Reading a nanobody interface on ribosomal protein eL33

The surface this nanobody covers is a patch of beta strands bordered by loops rich in glycine and basic residues. It belongs to eL33, an archaeal protein of the large ribosomal subunit.

Target sequence: MKGKVMNYRGGRRTQKTNQMIIAPEKSSSRDDASKLVGKKVEWTTPGGKKINGEVSRVHGGKGYIIARFEKGLPGQSLGTEVEIRD

Starting nanobody: EVQLVESGGGLVQPGGSLRLSCAASGFSISDAMPGWFRQAPGQEREFVALIGTIGGVTDYSDSARGRFTISRDNAKNTVYLQMNSLKPEDTGVYFCAAEDLEYLGDDDDFDYWGQGTQVTVSS

Here is the predicted structure of the unmutated complex.
């Protein structure tokens, strides 16, 4: 399953660059998003390297999630896709 | 005091265009994820569009994708929704909403809501 990286979690003063707000493909409700908690997430750099993470929680009522990654994602990750897998 | 004030609604013919504005006060839109929702009479409020704080990343409902464009002007503390190719089914009250991202606690829906602006698409 794919997801779009929407934003870093947190505001300007509280931002955590290794936690991302993600809009999963085909997730439109809190119930849909809750089924993704615990799944693996993978972001691939432009150079082909992979940064791994995990869905940590539901975000909001429209089906977004928060993923926690092994390390902070660069700004170029915004608007790109991640892979969400078992 | 936090306020979101929508404007730009009106009566328009099918195929027409409208540009909605949402002026924010009491907080900085640059620290928020603002969005647009709409509600037709007798229906539940539905998502239309949302824009992130960084990079201009957008998300649209299936009905809005390709026809509507959300944007922001942080210097004016304002969010916009450009609506093109309007259809009668787009008729409803359009609400501006924003989620303040300065929290690291439990997830909430949108923290702030406007009063709404009426959009009517009718021949």
């Amino acid at each position: 399953m794919k997801g779009k990286v929407m934003n870093y979690r947190g505001g300007r003063r509280t931002q955590k660059t290794n936690q991302m707000i993600i809009a999963p493909e085909k997730s439109s409700s809190r119930d849909d998003a809750s089924k993704l908690v615990g799944k693996k997430v993978e972001w691939t750099t432009p150079g082909g390297k992979k940064i791994n993470g995990e869905v940590s929680r539901v975000h909001g009522g429209k089906g977004y999630i928060i993923a926690r990654f092994e390390k902070g994602l660069p700004g170029q990750s915004l608007g790109t896709e991640v892979e969400i897998r078992d | 005091e936090v306020q979101l004030v929508e404007s730009g609604g009106g009566l328009v013919q099918p195929g027409g265009s409208l540009r909605l504005s949402c002026a924010a006060s009491g907080f900085s839109i640059s620290d928020a994820m603002p969005g647009w929702f709409r509600q037709a009479p007798g229906q539940e409020r539905e998502f239309v569009a949302l824009i992130g704080t960084i990079g201009g990343v957008t998300d649209y409902s299936d009905s809005a994708r390709g026809r509507f464009t959300i944007s922001r002007d942080n210097a004016k503390n304002t969010v916009y929704l450009q609506m093109n190719s309007l259809k009668p089914e787009d008729t409803g009250v359009y609400f501006c909403a924003a989620e303040d991202l300065e929290y690291l606690g439990d997830d909430d829906d949108f923290d702030y809501w406007g009063q709404g602006t009426q959009v009517t698409v009718s021949s």

Every complex here is a computed model, and every binding outcome is a prediction drawn from it, not a measurement. Residues are numbered sequentially along each chain, without an antibody scheme. Mutations are always in the binder, whose three binding loops are CDR1, CDR2 and CDR3. Each variant is made from the running best and replaces it only if it ranks higher.

Problem. I54→V shortens a CDR2 residue lying against target Y8 and L78. E102→S replaces a CDR3 glutamate that touches target G11 and R13 and hydrogen-bonds to the R12 backbone. Is this variant predicted to bind worse than the starting design?

Solution. No, it is about equivalent. V54 keeps only target L78, while S102 just grazes target G11 and T14. The lost contacts appear dispensable.

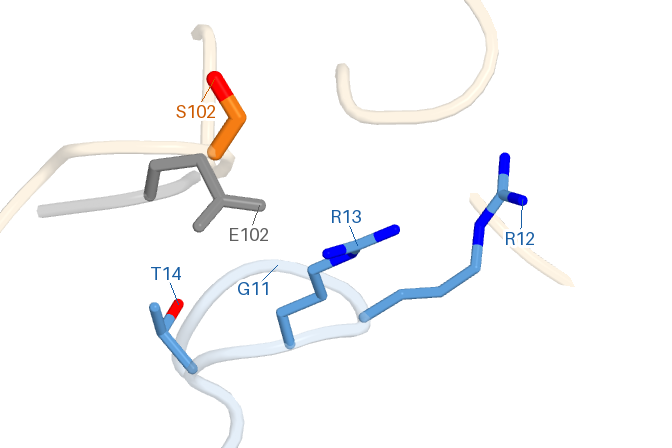
E102→S beside target G11, R12, R13 and T14, with the old side chain gray, the new one orange and target residues blue. Throughout, dashed lines are the polar contacts of just the one model drawn; the description keeps to bonds found in a majority of the models.

Problem. E102→S now comes with V57→E, at a CDR2 valine nestled among target K4, M6, L78 and G79. Should this be considered a gain-of-binding variant?

Solution. No, it loses a great deal of predicted binding, and no reliable pose emerges. Since E102→S is tolerated in the previous variant, suspicion falls on E57, which would bring a longer, charged side chain into a largely nonpolar site.

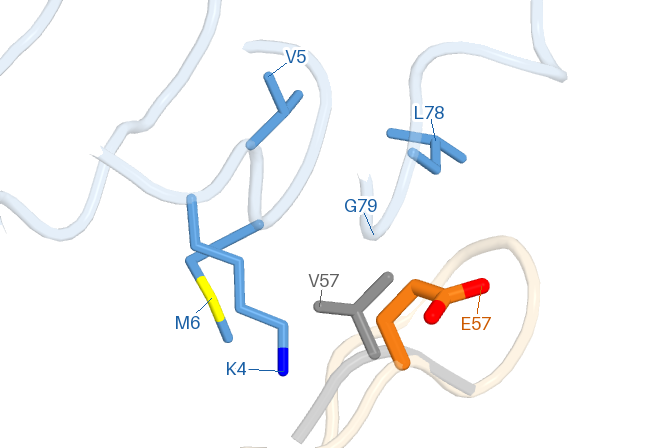
V57→E among target K4, V5, M6, L78 and G79.

Problem. T53→V alters a CDR2 threonine that rests on target N7 and hydrogen-bonds to it through both backbone and side chain. L104→E replaces a CDR3 leucine touching target T14. Does this variant weaken or strengthen the association?

Solution. It weakens the predicted association, leaving the pose uncertain. A branched, wholly nonpolar valine may sit poorly against the amide of target N7, but losing the leucine could also matter.

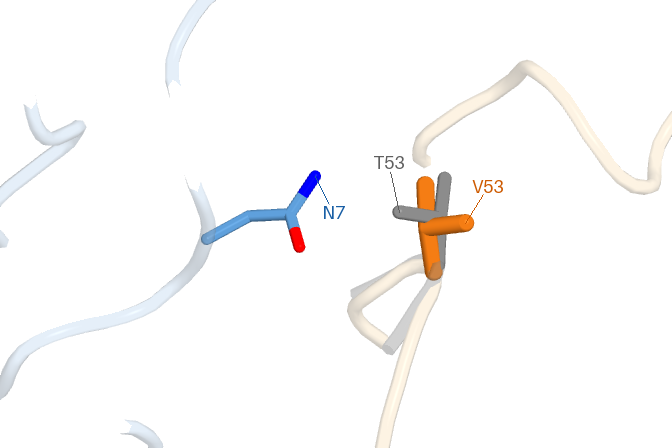
T53→V next to target N7.

Problem. T53→V is paired instead with L104→D, putting a shorter acid where leucine meets target T14. Could you assess whether this makes a better or a worse binder?

Solution. A worse binder, by prediction, again without dependable contacts. Both variants combine V53 with an acid at 104, so the two effects cannot be separated.

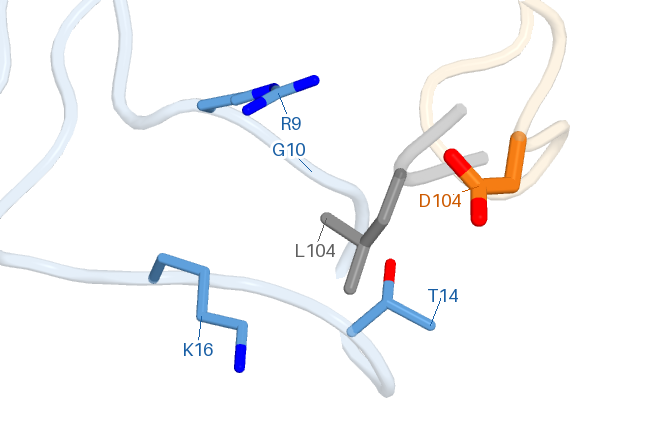
L104→D near target R9, G10, T14 and K16, with the variant laid onto the earlier design's pose.

Problem. T53→I puts isoleucine at the position facing target N7, and G55→Y adds a ring at a CDR2 glycine with no steady target contact. Tighter or looser binding?

Solution. Much looser, the prediction says, with no trustworthy pose. Isoleucine may crowd target N7, or the loop may need glycine, which adopts backbone angles that other residues find difficult.

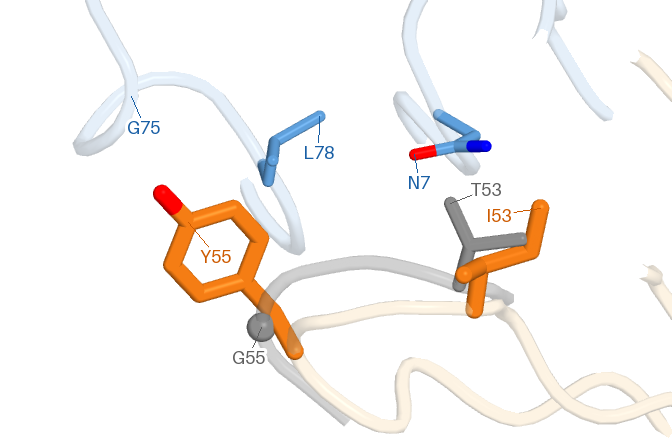
T53→I and G55→Y with target N7, G75 and L78.

Problem. T53→L and G55→T change the same two residues, the partner of target N7 and the noncontacting glycine. Can you tell whether this variant loses or gains affinity?

Solution. It loses predicted affinity, though less severely than the previous pair. Its placement is unresolved, so crowding and altered loop shape both remain possible.

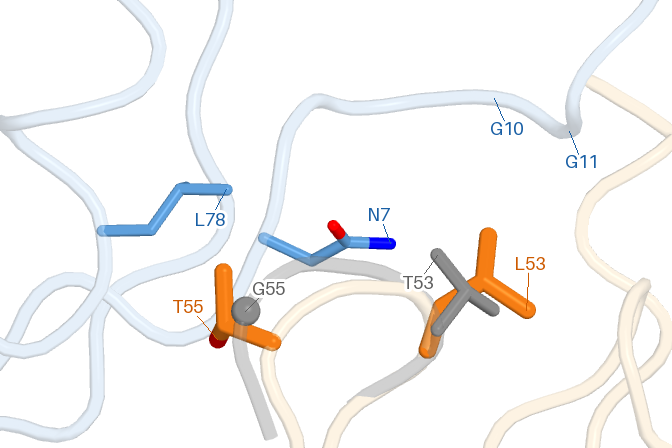
T53→L and G55→T with target N7, G10, G11 and L78.

Problem. S28→N changes a CDR1 serine that brushes target R12, and D109→H replaces a CDR3 aspartate hydrogen-bonded to the backbone of target G61. Is this variant worse at binding than the running best?

Solution. No, it is predicted to be equivalent. N28 has no lasting contact, while H109 lies against target H59 and G60 and hydrogen-bonds to H59. One hold on this loop seems to substitute for another.

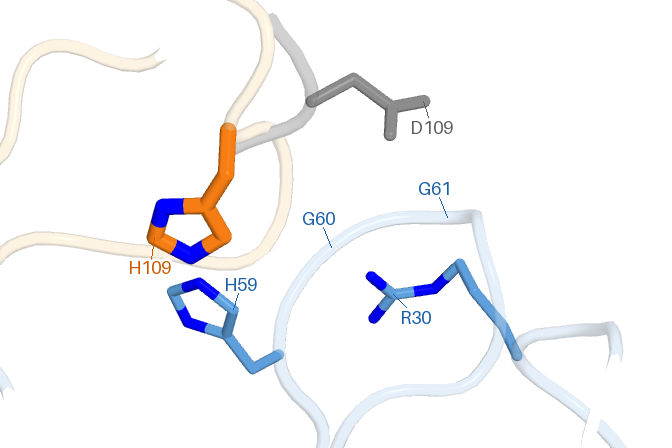
D109→H near target R30, H59, G60 and G61.

Problem. T58→Y enlarges a CDR2 residue whose backbone hydrogen-bonds to target K4. Should this count as a gain-of-binding variant?

Solution. No, the predicted effect is neutral. Y58 keeps the bond, as suits a contact made by the main chain. Nearby, binder T53 loses its hydrogen bonds to target N7 while binder G52 gains one, and binder M33 shifts from target N7 to I21 and Y64. These changes may roughly cancel.

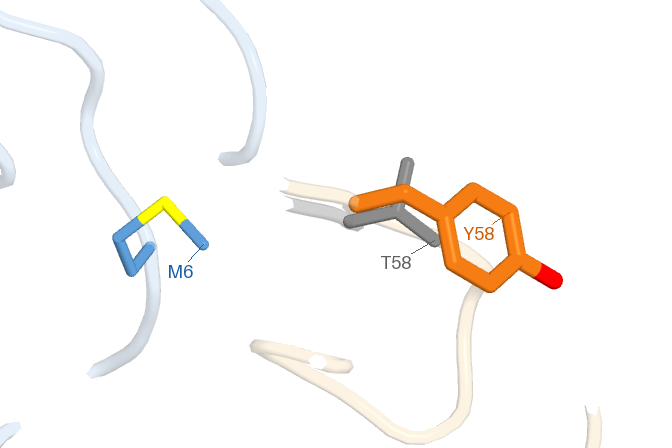
T58→Y beside target M6.

Problem. D31→Q neutralizes a CDR1 aspartate that forms a salt bridge with target R12. E102→W replaces the glutamate lying along target G11, R12 and R13. Does this weaken or strengthen the association?

Solution. It greatly weakens the modelled association, and no pose is convincing. Removing two acids beside an arginine-rich loop may cost attraction, or tryptophan may not fit. The tolerated E102→S suggests that losing the charge at 102 is not enough to explain it.

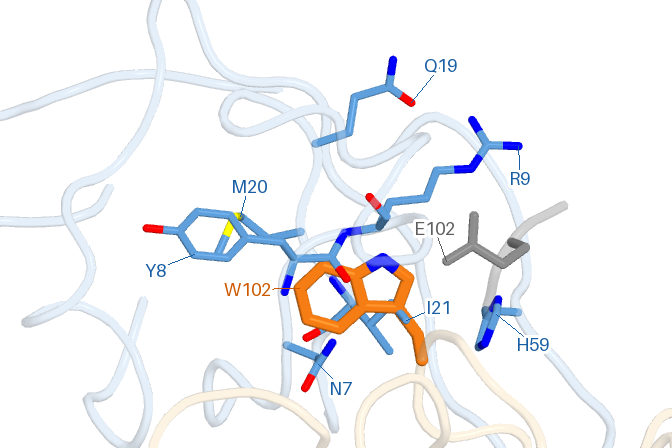
E102→W with target residues including N7, Y8, R9 and H59, the variant laid onto the earlier design's pose.

Problem. G55→F and V57→F put rings at the noncontacting glycine and at the valine seated among target K4, M6, L78 and G79. Would you judge this a better or a worse binder?

Solution. A far worse binder in the prediction, with no settled placement. Either ring could be responsible, by distorting CDR2 or by overfilling the valine's site.

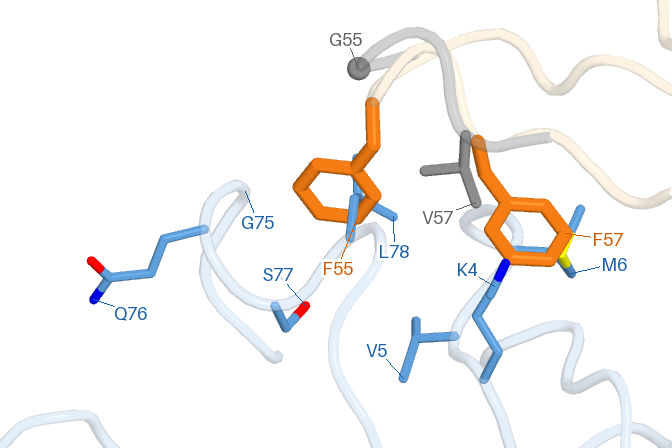
G55→F and V57→F near target K4, M6, Q76 and L78, with the variant laid onto the earlier design's pose.

Problem. V57→Y alone replaces that valine between target M6 and L78. Tighter or looser binding?

Solution. Far looser, as computed. No reliable contacts can be read, but here a single mutation is responsible. Together with the glutamate and phenylalanine variants, it suggests a site with little room beyond a valine.

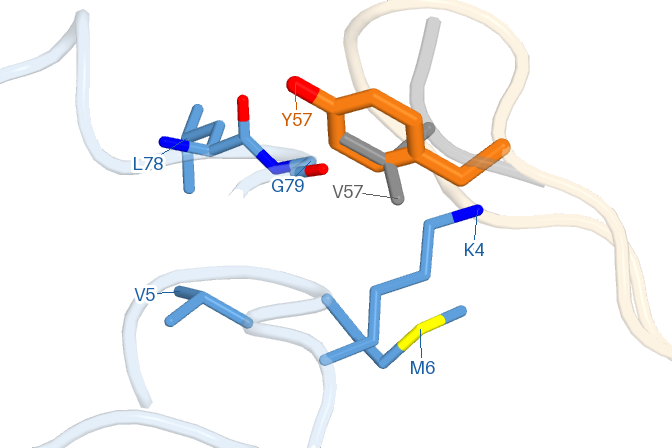
V57→Y among target K4, V5, M6, L78 and G79.

Problem. G52→A adds a methyl to a CDR2 glycine that skims target M6 and N7, while T53→S removes one from the threonine bonded to N7. Does this variant lose or gain affinity relative to the running best?

Solution. It gains predicted affinity, and both mutations are carried forward. A52 rests against target N7, S53 keeps both hydrogen bonds to it, and binder M33 gains contact with target I21. Moving a methyl one position may improve the fit around N7, although neither mutation is tested alone.

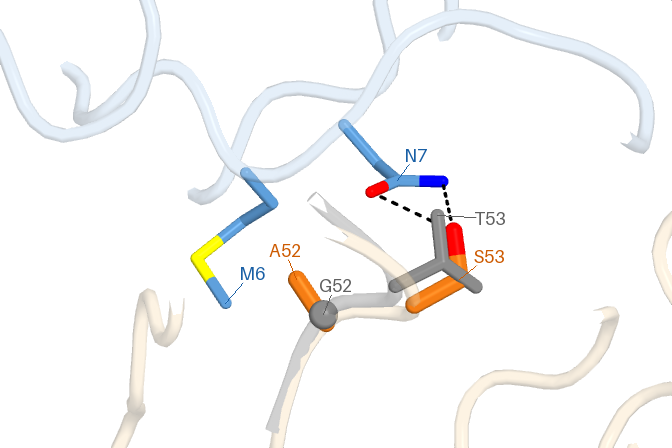
G52→A and T53→S beside target M6 and N7.

Problem. S53→A removes the hydroxyl that the new serine offers target N7. Is this variant worse at binding than the running best?

Solution. No, its predicted binding is equivalent, and serine stays. A53 keeps only the backbone bond. Binder E102 gains a salt bridge with target R13, and binder I54 leaves target Y8. Smallness may therefore matter more at 53 than the hydroxyl does.

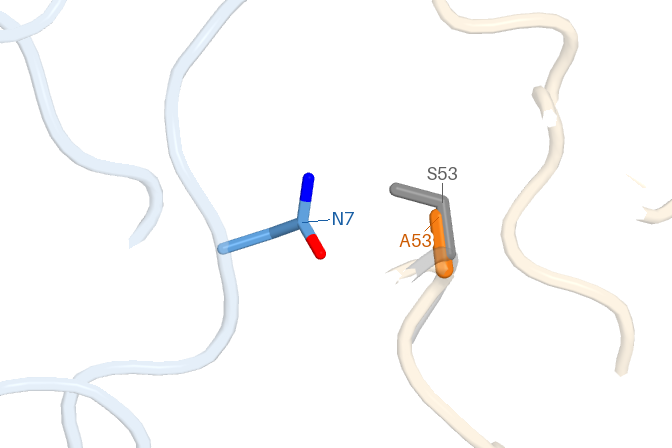
S53→A next to target N7.

Problem. D108→G removes a CDR3 side chain that forms a salt bridge with target R30. Should this be considered a gain-of-binding variant?

Solution. Yes, it gains predicted binding and becomes the running best. G108 only grazes target H59 and G60, and binder M33 loses target I21, so the contacts do not explain the gain. Glycine may relax the loop or ease repulsion within its run of aspartates.

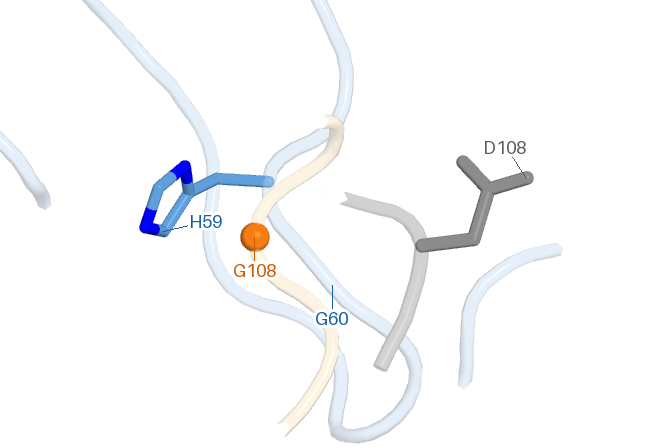
D108→G near target H59 and G60, with the old binder laid onto the new pose.

Problem. S53→M lengthens the residue bonded to target N7, and G105→D adds an acid at a CDR3 glycine lightly touching target R9 and R57. Does this weaken or strengthen the association?

Solution. It weakens it in the model. M53 gives up the bonds to target N7 and reaches G11 and R12, while D105 finds no steady partner. The backbone of binder S30 gains a bond to target R12, but binder A52 and I54 lose target N7 and Y8, respectively. Methionine may be unseating CDR2, though D105 could contribute.

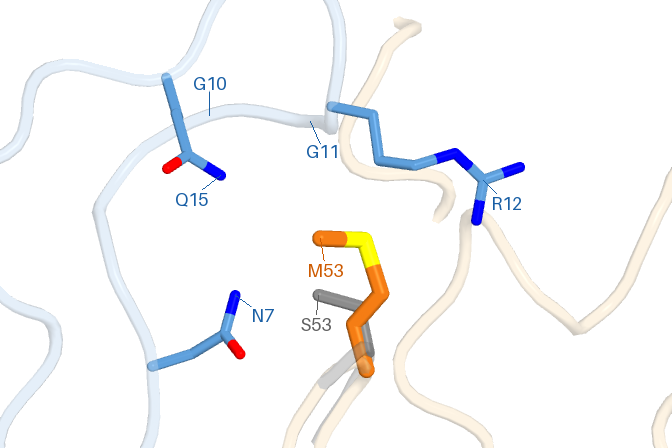
S53→M with target N7, G10, G11, R12 and Q15.

Problem. P34→V in CDR1 and Y103→L in CDR3 change two residues without steady target contacts. Could you assess whether they make a better or a worse binder?

Solution. A better binder, by prediction, and both join the running best. Neither new residue makes a steady contact, and binder D106 loses a backbone hydrogen bond to target R57. The contacts offer no explanation; either mutation might help the loops take a suitable shape.

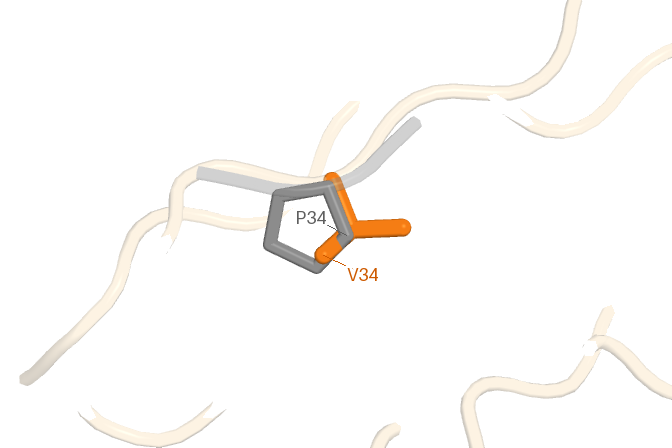
P34→V, with no target residue close enough to be drawn.

Problem. S53→Y puts a ring on the partner of target N7, and G108→S adds a side chain to the glycine skimming target H59 and G60. Tighter or looser binding?

Solution. Much looser in the prediction, despite new bonds. Y53 leans on target N7 and bonds to the R12 backbone, while binder S108 and D109 bond to the backbones of target G60 and G61. However, both hydrogen bonds from position 53 to target N7 vanish, and binder M33 moves from target N7 to Y64. Bulk at 53 is a plausible cause, as is lost flexibility at 108.

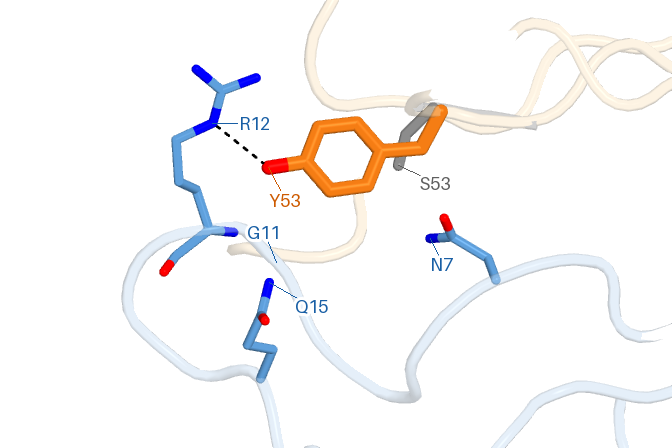
S53→Y with target N7, G11, R12 and Q15.

Problem. D107→S changes a CDR3 aspartate joined to target G60 by a backbone-to-backbone hydrogen bond. Can you tell whether this variant loses or gains affinity?

Solution. Neither gain nor loss is predicted, so aspartate stays. S107 keeps the bond, and binder D109 adds one to the backbone of target G61. Position 107 seems to work mainly through its main chain.

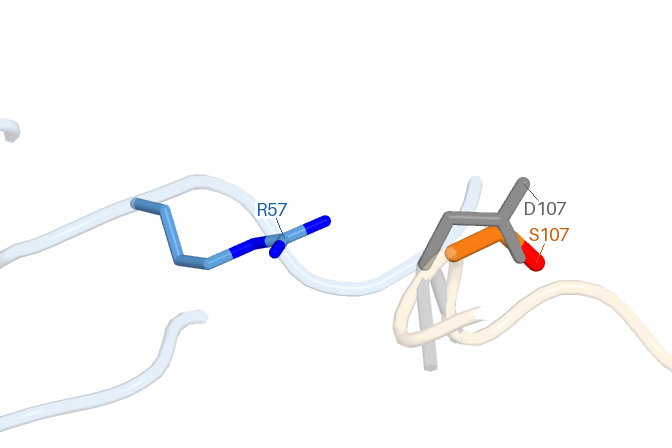
D107→S beside target R57.

Problem. M33→W enlarges a CDR1 residue touching target N7. L101→S shrinks a CDR3 leucine that covers target G10 and shares a backbone hydrogen bond with G11. Is this variant worse at binding than the running best?

Solution. Yes, it is predicted to be far worse. W33 reaches target M6, N7, I21 and Y64, and binder L50 and D106 gain contacts with target K62 and H59, respectively. Yet S101 scarcely meets target G10 and G11, binder E99 loses its bond to target H59, and binder I54 leaves target Y8. Tryptophan may wedge the surfaces apart, or the leucine may be an important anchor.

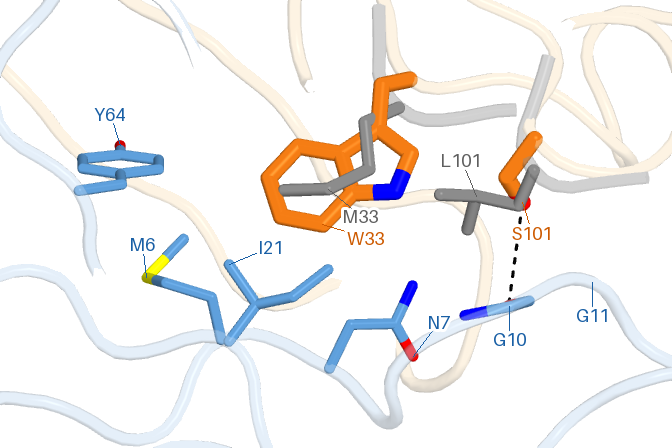
M33→W and L101→S with target M6, N7, G10, G11, I21 and Y64.

The overall best carries P34→V, G52→A, T53→S, Y103→L and D108→G. It ranks far above the start in predicted binding, and its interface is modelled with moderate confidence.

Final nanobody: EVQLVESGGGLVQPGGSLRLSCAASGFSISDAMVGWFRQAPGQEREFVALIASIGGVTDYSDSARGRFTISRDNAKNTVYLQMNSLKPEDTGVYFCAAEDLELLGDDGDFDYWGQGTQVTVSS

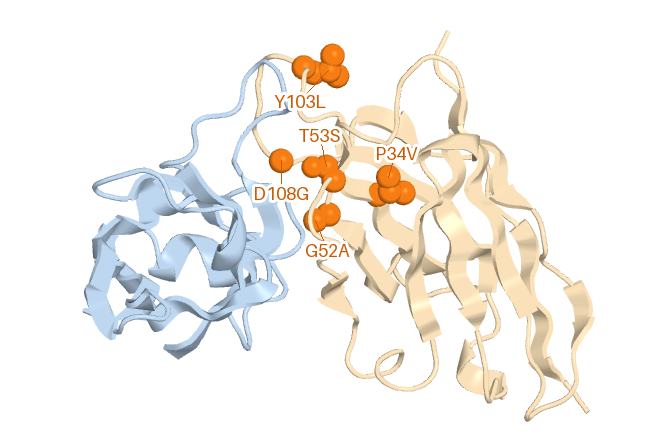
The whole final complex, with the target pale blue, the binder pale orange and the side chains that differ from the start as orange spheres.

Against this target, the predictions favor a compact CDR2. Binder A52 and S53 fit around target N7 alongside M33 of CDR1, with alanine also acceptable at 53. Binder V57 supplies a small nonpolar side chain among target K4, M6, L78 and G79. Binder F47, L50 and D59 engage target K62 and Y64, although no variant tests them.

Along the target's loops, the favored design keeps binder L101 against target G10 and G11, and sets acids near basic or polar partners: binder D31 and E102 by target R12 and R13, E99 by target H59, D106 by target R9 and D109 by target R30. Not every acid is needed, since 102, 107 and 109 each accept a replacement and glycine outranks aspartate at 108. Binder positions 58 and 107, which bond through their backbones, tolerate the changes tried, and V34 with L103 is favored as a pair without steady target contact.

The predictions argue against large or charged side chains at binder 57 and, from paired mutations only, against bulky or branched nonpolar residues at 53, replacing G55, acids at 104, and the combinations D31→Q with E102→W and M33→W with L101→S. Above all, they favor keeping the small side chains that fit around target M6 and N7 over adding bulk to reach new contacts.